# Side-chain chemistry at an antibody interface with PduT

The BMC domain of PduT, a bacterial microcompartment shell protein from Citrobacter freundii, poses a problem of mixed chemistry. At the site considered here, aliphatic side chains lie among charged and polar groups on strands bordered by a helix and loops. A binder must cover the nonpolar surface without stripping its polar neighbours of water and leaving them unpaired.

Target sequence: AIGILELTSIAKGMEAGDAMLKSANVNLLVSKTICPGKFLLMLGGDVGAVQQAIATGTSLAGDMLVDSLVLPNIHASVLPAIS

Starting antibody Fv: VH: EVQLVQSGAEVKKPGSSVKVSCKASGYTYETNVIHWVRQAPGQGLEWIGEILPFLDAINYNQKFKDRATLTVDKSTSTAYMELSSLRSEDTAVYYCARFPVWHSPSKNSGIWGQGTLVTVSS VL: DIQMTQSPSSVSASVGDRVTITCKASQGVQNFLAWYQQKPGKSPKLLIYAANNLQSGVPSRFSDSGSGTDFTLTISSLQPEDFATYFCQQYYSIPNTFGGGTKVEIK

This is the structural model for those sequences.
Amino acid sequence: AIGILELTSIAKGMEAGDAMLKSANVNLLVSKTICPGKFLLMLGGDVGAVQQAIATGTSLAGDMLVDSLVLPNIHASVLPAIS
Amino acid sequence: EVQLVQSGAEVKKPGSSVKVSCKASGYTYETNVIHWVRQAPGQGLEWIGEILPFLDAINYNQKFKDRATLTVDKSTSTAYMELSSLRSEDTAVYYCARFPVWHSPSKNSGIWGQGTLVTVSS
Amino acid sequence: DIQMTQSPSSVSASVGDRVTITCKASQGVQNFLAWYQQKPGKSPKLLIYAANNLQSGVPSRFSDSGSGTDFTLTISSLQPEDFATYFCQQYYSIPNTFGGGTKVEIK
């Protein structure tokens, strides 16, 4: 599974990324700025772990959350686009 | 609120192609997953595929894999679905959509375009 | 592919009636299930997401129960604007699939 979080704060994004990695057995796949003042996080793991991590990150993001998404069954073809 | 606005109805001959556009107003495409679904007259809904622009990833329903092409123009926030080698059974209303999220409400999910009627006739 | 079996295919009902529609997945979809309302000539409108969550702006007479494979949409007291076709959708796995629809008609 893949979890995705988009925020309006780089600092909050880094904080959320750290919290998500500590809260569940997930791998950080993407952590980067994407527009002036926006931040993107992407995590991989089993569905339960990704769901827990996204719940943690969404809660921490609060009003700075732009969007969040969980892709429970991802095709292997998506993995080469990551990095 | 985000809206998905699709291109107008099209009449096509068998064997030709159609390209339907879907413009998202007031939303960035960075994390926007766009789904394409069709509905033949009097029939149910059939998923064609999805495009994940940030991942540069596209997933197709195997039924359409050889005929459908999904693309995105990030600069205009517009997604496209092209269907080639059209047949009469491809006559349907074609929708773009953002599907609902799993864990919380989002103003940017669960939204469908108005639909595009594609009629394939000789 | 996960097949979504929806029943009944139609129901004839009066205003004020309680209507139930069932949806069964051939494999578990956890809570990645949605319900849509569709009126003739219109696009689907989301009613319920993640199995048990009412979409913003949707009346509380709509509810869902179930998880995994068996789900039920309930309209507790049918209103004139509720005569439409209803679809379930799983978005757990690819290809995403829909139930065949249930048409709710005036008796």

Every complex described is modelled, and every binding outcome is a prediction from those models rather than a measurement. The prefixes H: and L: mark the antibody's heavy and light chains, unprefixed residues belong to the target, and numbering is sequential along each chain. Each mutant is built on and compared with the template, the best design up to that point.

## 1. H:W102N and L:S93N

The takeaway for H:W102N with L:S93N is that predicted binding improves. In CDR-H3, H:Trp102 rests against the helical Gln51, whereas the smaller H:Asn102 hydrogen-bonds to it. In CDR-L3, H-bonding and packing between L:Asn93 and Asn73 replace the serine's glancing contact. Amides both donate and accept hydrogen bonds, which may suit these partners, although neither change is tested alone. Both enter the template.

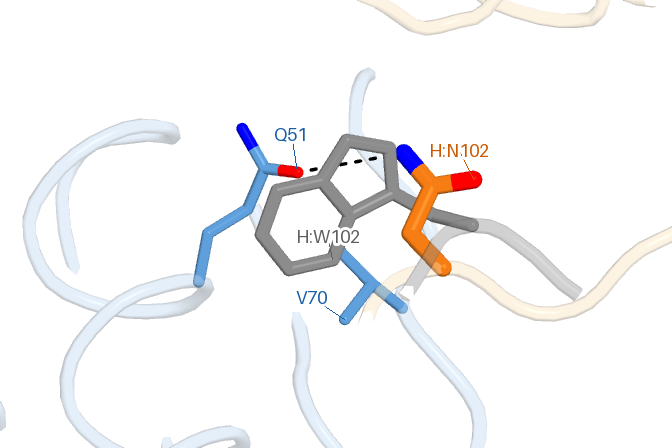
H:W102N beside Gln51 and Val70, with the old side chain gray, the new one orange and target residues blue. Only one of the repeated predictions is pictured each time, with dashes for its possible hydrogen bonds; the discussion ignores those that don't recur across predictions.

## 2. H:T28Q and H:Y29M

For the mutant carrying H:T28Q and H:Y29M, the computed strength of binding persists. In CDR-H1, H:Gln28 only grazes Lys38, as threonine does. H:Met29 stays against Asp67 but gives up the tyrosine's hydrogen bond to it and its contact with Val66. These interactions appear dispensable or offset elsewhere, and the template stands.

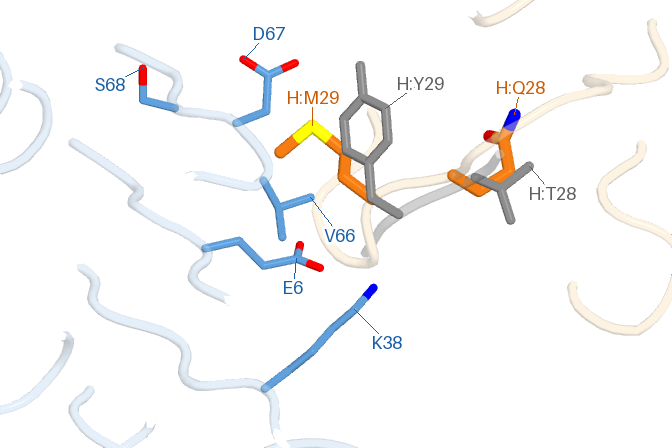
H:Y29M and H:T28Q with Glu6, Lys38, Val66 and Asp67.

## 3. H:T31L and H:H103R

The mutant with H:T31L and H:H103R is expected to bind on par with the template. H:Leu31 keeps the threonine's contact with Ile4 and reaches Asp67, Ser68 and Leu69, but loses a backbone hydrogen bond to Glu6. H:Arg103 trades the histidine's hold on Gln51 for a salt bridge with Asp67 and a hydrogen bond to the Ser68 backbone. The pose shifts, and gains and losses may cancel. Neither change is kept here.

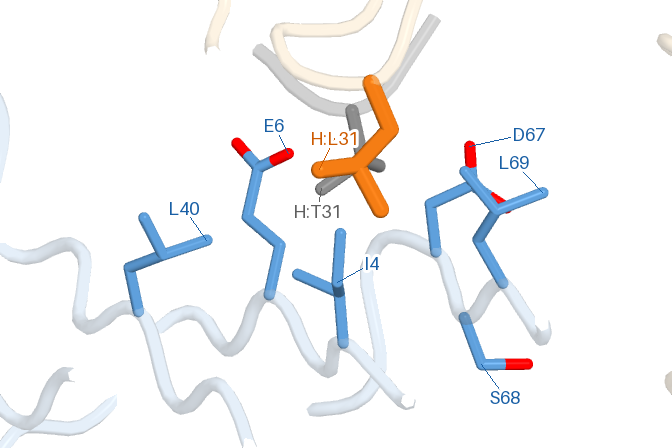
H:T31L with Ile4, Glu6, Asp67, Ser68 and Leu69.

## 4. H:T31L and H:V101Y

By prediction, H:T31L with H:V101Y leaves the antibody binding slightly more tightly. Leucine again exchanges the Glu6 bond for wider strand coverage, here Ile4, Asp67 and Ser68. Where H:Val101 meets Ser68 and Leu69, H:Tyr101 lies against Leu69 and Leu71 and forms a main-chain hydrogen bond with Val70. Larger side chains plausibly bury more of this aliphatic surface. Both changes are carried forward.

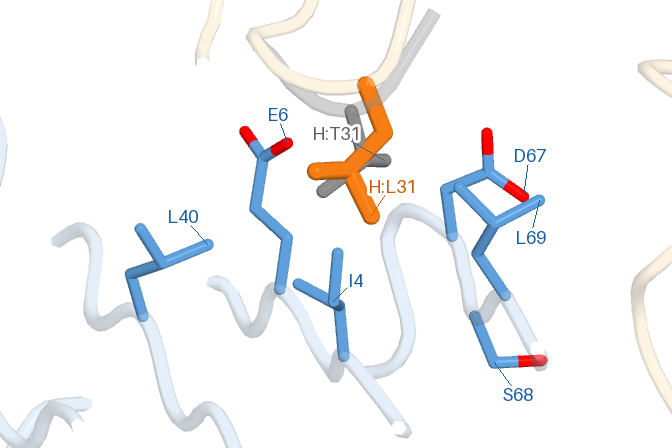
H:T31L among Ile4, Leu40, Asp67 and Ser68.

## 5. H:A57L, H:H103G and L:I94L

The takeaway for H:A57L, H:H103G and L:I94L together is that modelled binding improves. In CDR-H2, H:Leu57 meets Ile74 instead of the alanine's partner, Val78. L:Leu94 settles against Asn73, which isoleucine only brushes. H:Gly103 surrenders the histidine's packing against Ile54 and Val70, but neighbouring H:Ser104 gains a backbone hydrogen bond to Ser68. Glycine may let the loop fit the strand better, though the contributions cannot be separated. All three join the template.

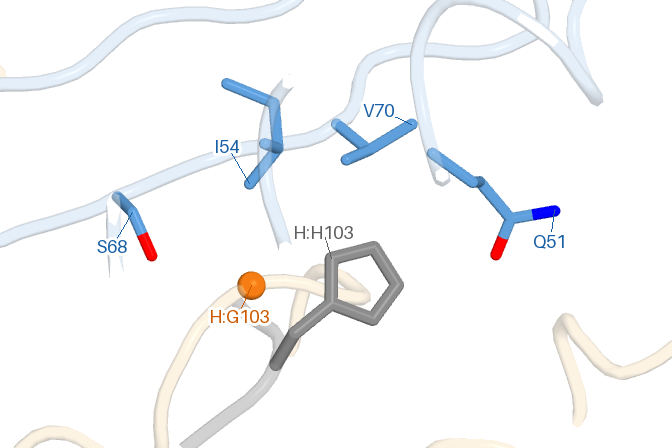
H:H103G with Gln51, Ile54, Ser68 and Val70.

## 6. H:E30K and L:Q30I

For the mutant combining H:E30K and L:Q30I, predicted binding strength is essentially unchanged. H:Lys30 retains the glutamate's contact with Ile34 but not its backbone hydrogen bond to Glu6. In CDR-L1, L:Ile30 firms up a marginal contact with Val47. Reversing the charge near Glu6 brings no evident benefit in this pairing, and the template remains.

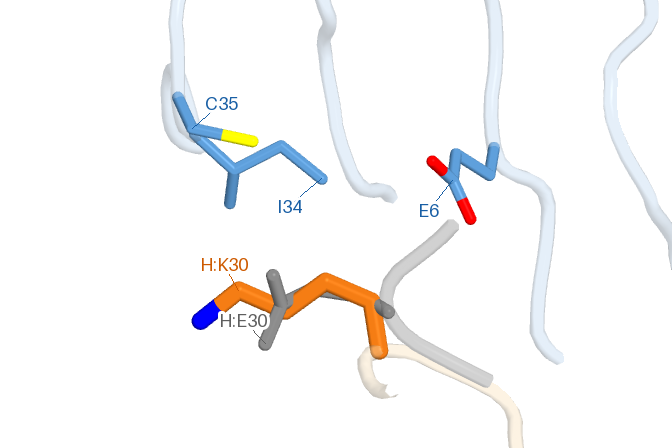
H:E30K with Glu6, Ile34 and Cys35.

## 7. H:T28W and H:G103V

The mutant with H:T28W and H:G103V is expected to bind more weakly than the template. H:Trp28 loses the threonine's backbone hydrogen bond to Lys38 and finds no lasting partner. H:Val103 adds packing against Ile54 and Val70 and a main-chain bond with Ser68. Elsewhere, the salt bridge from H:Arg98 to Asp67 breaks and H:Tyr101 leaves Leu69, suggesting that the added bulk disturbs neighbouring interactions. Both changes are dropped.

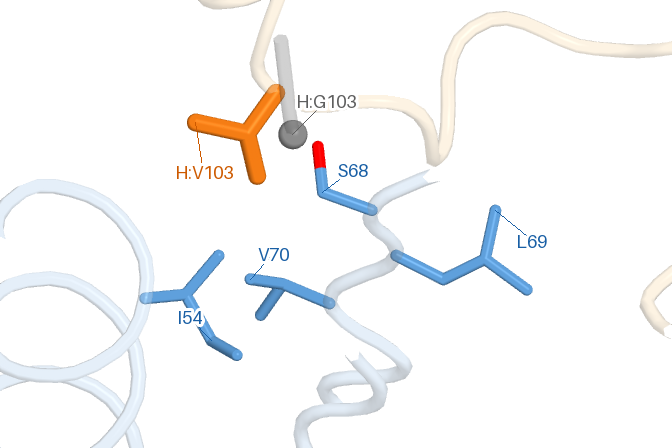
H:G103V with Ile54, Ser68, Leu69 and Val70.

## 8. H:G103R and L:N93S

In the models, H:G103R with L:N93S leaves the antibody binding less tightly. Unlike glycine, H:Arg103 hydrogen-bonds to Gln51 and Ser68 and lies along Ile54 and Val70, while H:Tyr101 moves from Leu69 to Pro72 and Asn73. L:Ser93 only skims Asn73, as does the asparagine in this template. The contacts do not readily explain the decline, and the mutant is set aside.

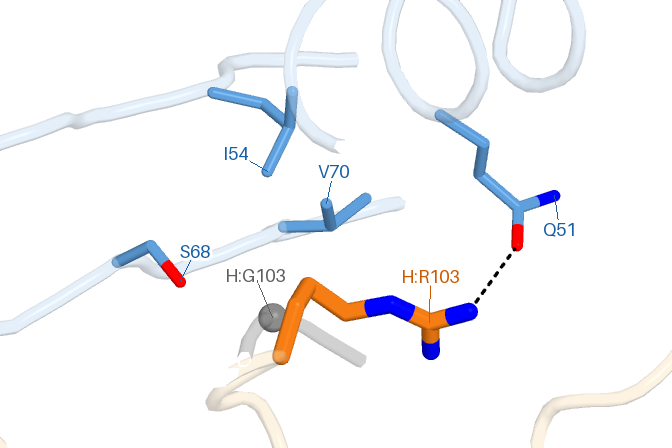
H:G103R with Gln51, Ile54, Ser68 and Val70.

## 9. H:T28I, L:Q30L and L:L94I

The takeaway for H:T28I, L:Q30L and L:L94I is that computed binding holds steady. H:Ile28 releases Lys38, but H:Tyr27 hydrogen-bonds to it instead, perhaps compensating. L:Leu30 engages Val47 more fully than glutamine does, and L:Ile94 preserves the leucine's contact with Asn73. The template is retained.

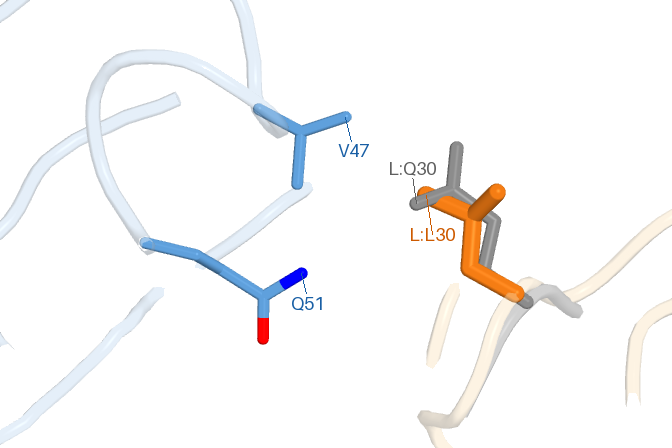
L:Q30L with Val47 and Gln51.

## 10. H:Y29N and H:N102Y

For the mutant bearing H:Y29N and H:N102Y, the predicted strength of binding shrinks. Both original residues touch the target only lightly, whereas H:Asn29 sits against Glu6 and Val66, and H:Tyr102 against Gln51 and Val70. These added contacts do not account for the result, although covering polar groups without pairing them could carry a cost. Neither change is adopted.

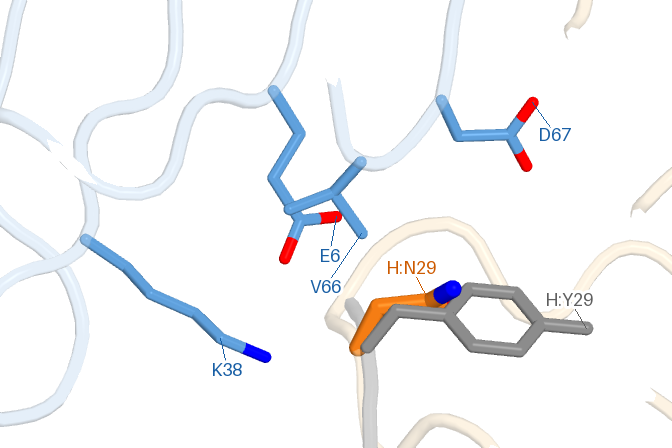
H:Y29N with Glu6, Lys38, Val66 and Asp67.

## 11. H:L31R and H:L55F

The mutant with H:L31R and H:L55F is expected to show weaker binding than the template. H:Arg31 forms a salt bridge with Glu6 and touches Leu40, abandoning the leucine's contacts with Ile4, Asp67 and Leu69. H:Phe55 keeps Met42 and Leu79 and adds Ile2 and Leu71. However, H:Phe54 leaves Ile4, H:Leu57 leaves Ile74 and H:Arg98 loses its bridge to Asp67. The new interactions seemingly fail to repay these losses, and the template stands.

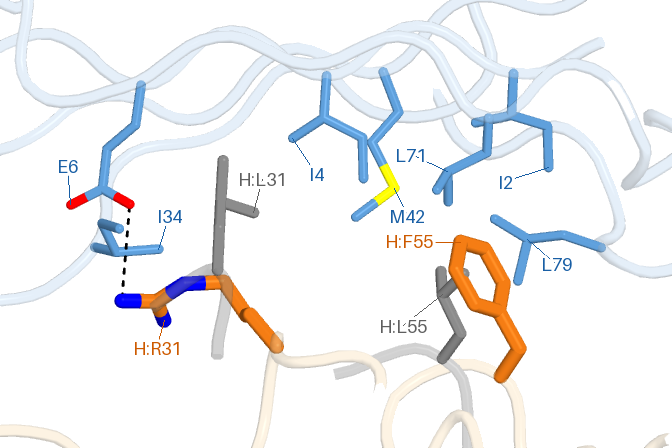
H:L55F and H:L31R with Ile2, Ile4, Glu6, Met42, Leu71 and Leu79.

## 12. H:Y29W and H:E30H

As modelled, H:Y29W with H:E30H leaves the antibody binding about as tightly. H:Trp29 lacks even the tyrosine's faint contacts. H:His30 remains on Ile34, reaches Cys35 and hydrogen-bonds to Glu6 in place of the glutamate's backbone bond. The separation of H:Leu31 from Leu69 may offset any gain. Neither change is kept.

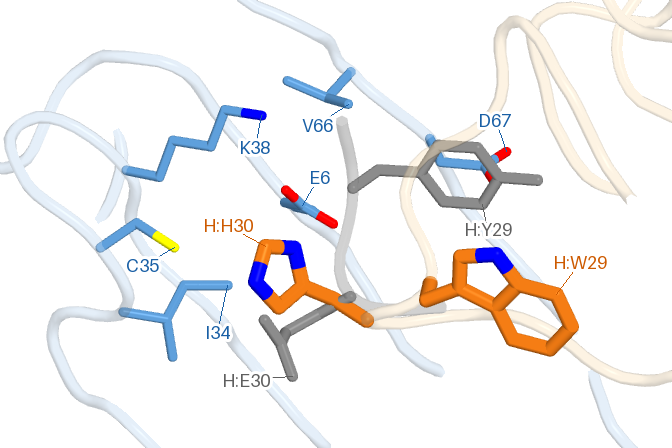
H:E30H and H:Y29W with Glu6, Ile34, Cys35 and Asp67.

## 13. H:Y29F and H:G103R

The takeaway for H:Y29F with H:G103R is that predicted binding holds steady. H:Phe29 loses the tyrosine's weak hold on the target, while H:Arg103 adds a hydrogen bond to Gln51. The pose shifts, drawing H:Leu31 and H:Phe54 off Ile4. Tolerance of arginine here hints that L:N93S contributes to the decline in mutant 8, but the different pose and companion change leave this uncertain. The template is unchanged.

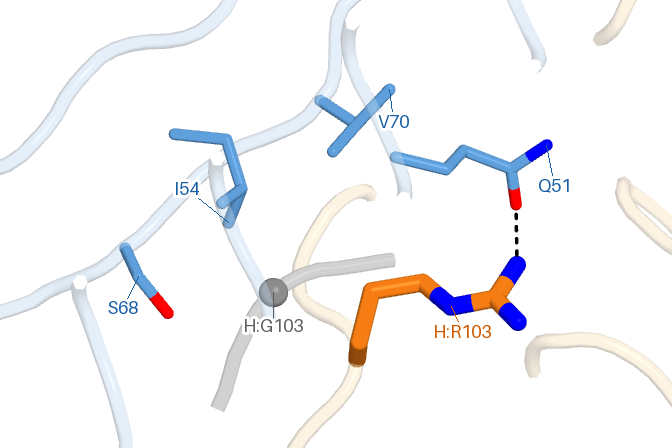
H:G103R beside Gln51, Ile54, Ser68 and Val70.

## 14. H:L31M and L:Y92Q

For the mutant carrying H:L31M and L:Y92Q, computed binding strength falls. H:Met31 keeps the leucine's partners and adds Leu40. L:Tyr92 covers Val47 and Pro72, whereas L:Gln92 merely brushes Pro72 and Asn73. Loss of the aromatic ring from this nonpolar patch is the likelier cause, though it is not tested alone. Both changes are discarded.

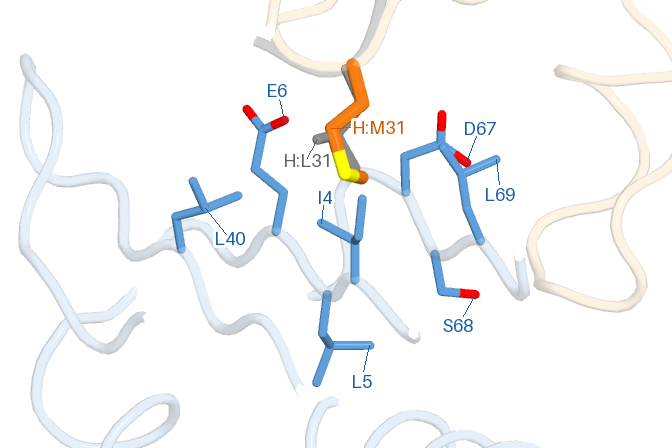
H:L31M with Ile4, Leu40, Asp67 and Leu69.

## What the target asks of a binder

The best design overall is mutant 5, carrying H:T31L, H:A57L, H:V101Y, H:W102N, H:H103G, L:S93N and L:I94L. Its predicted binding is far better than that of the starting antibody, with moderate confidence in the modelled interface.

Final sequence: VH: EVQLVQSGAEVKKPGSSVKVSCKASGYTYELNVIHWVRQAPGQGLEWIGEILPFLDLINYNQKFKDRATLTVDKSTSTAYMELSSLRSEDTAVYYCARFPYNGSPSKNSGIWGQGTLVTVSS VL: DIQMTQSPSSVSASVGDRVTITCKASQGVQNFLAWYQQKPGKSPKLLIYAANNLQSGVPSRFSDSGSGTDFTLTISSLQPEDFATYFCQQYYNLPNTFGGGTKVEIK

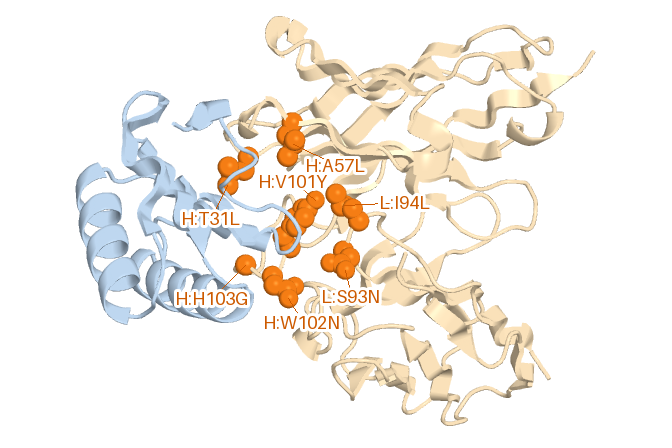
The whole final complex, with the target pale blue, the binder pale orange and side chains that differ from the start as orange spheres.

Because the changes come in groups, preferences at single positions remain inferences. The predictions favor nonpolar coverage of the strands, with H:Leu31 and H:Phe54 over Ile4, H:Tyr101 over Leu69 and H:Leu55 over Met42. H:Leu57 extends this coverage to Ile74, while the rings of L:Phe32 and L:Tyr92 cover Val47 and Pro72. Polar support comes from H:Arg98 paired with Asp67 and the backbone bond from H:Ser104 to Ser68. The favored combination also has small amides at H:102 and L:93, glycine at H:103 and an aliphatic residue at L:94.

Positions H:28 to H:30 and L:30 accept several substitutions without predicted gain. The predictions disfavor combinations that put a charge at H:31, remove the ring at L:92, return a ring to H:102, or add bulk while breaking the Asp67 salt bridge. Above all, they favor side chains that fit their own patch of the target without displacing their neighbours.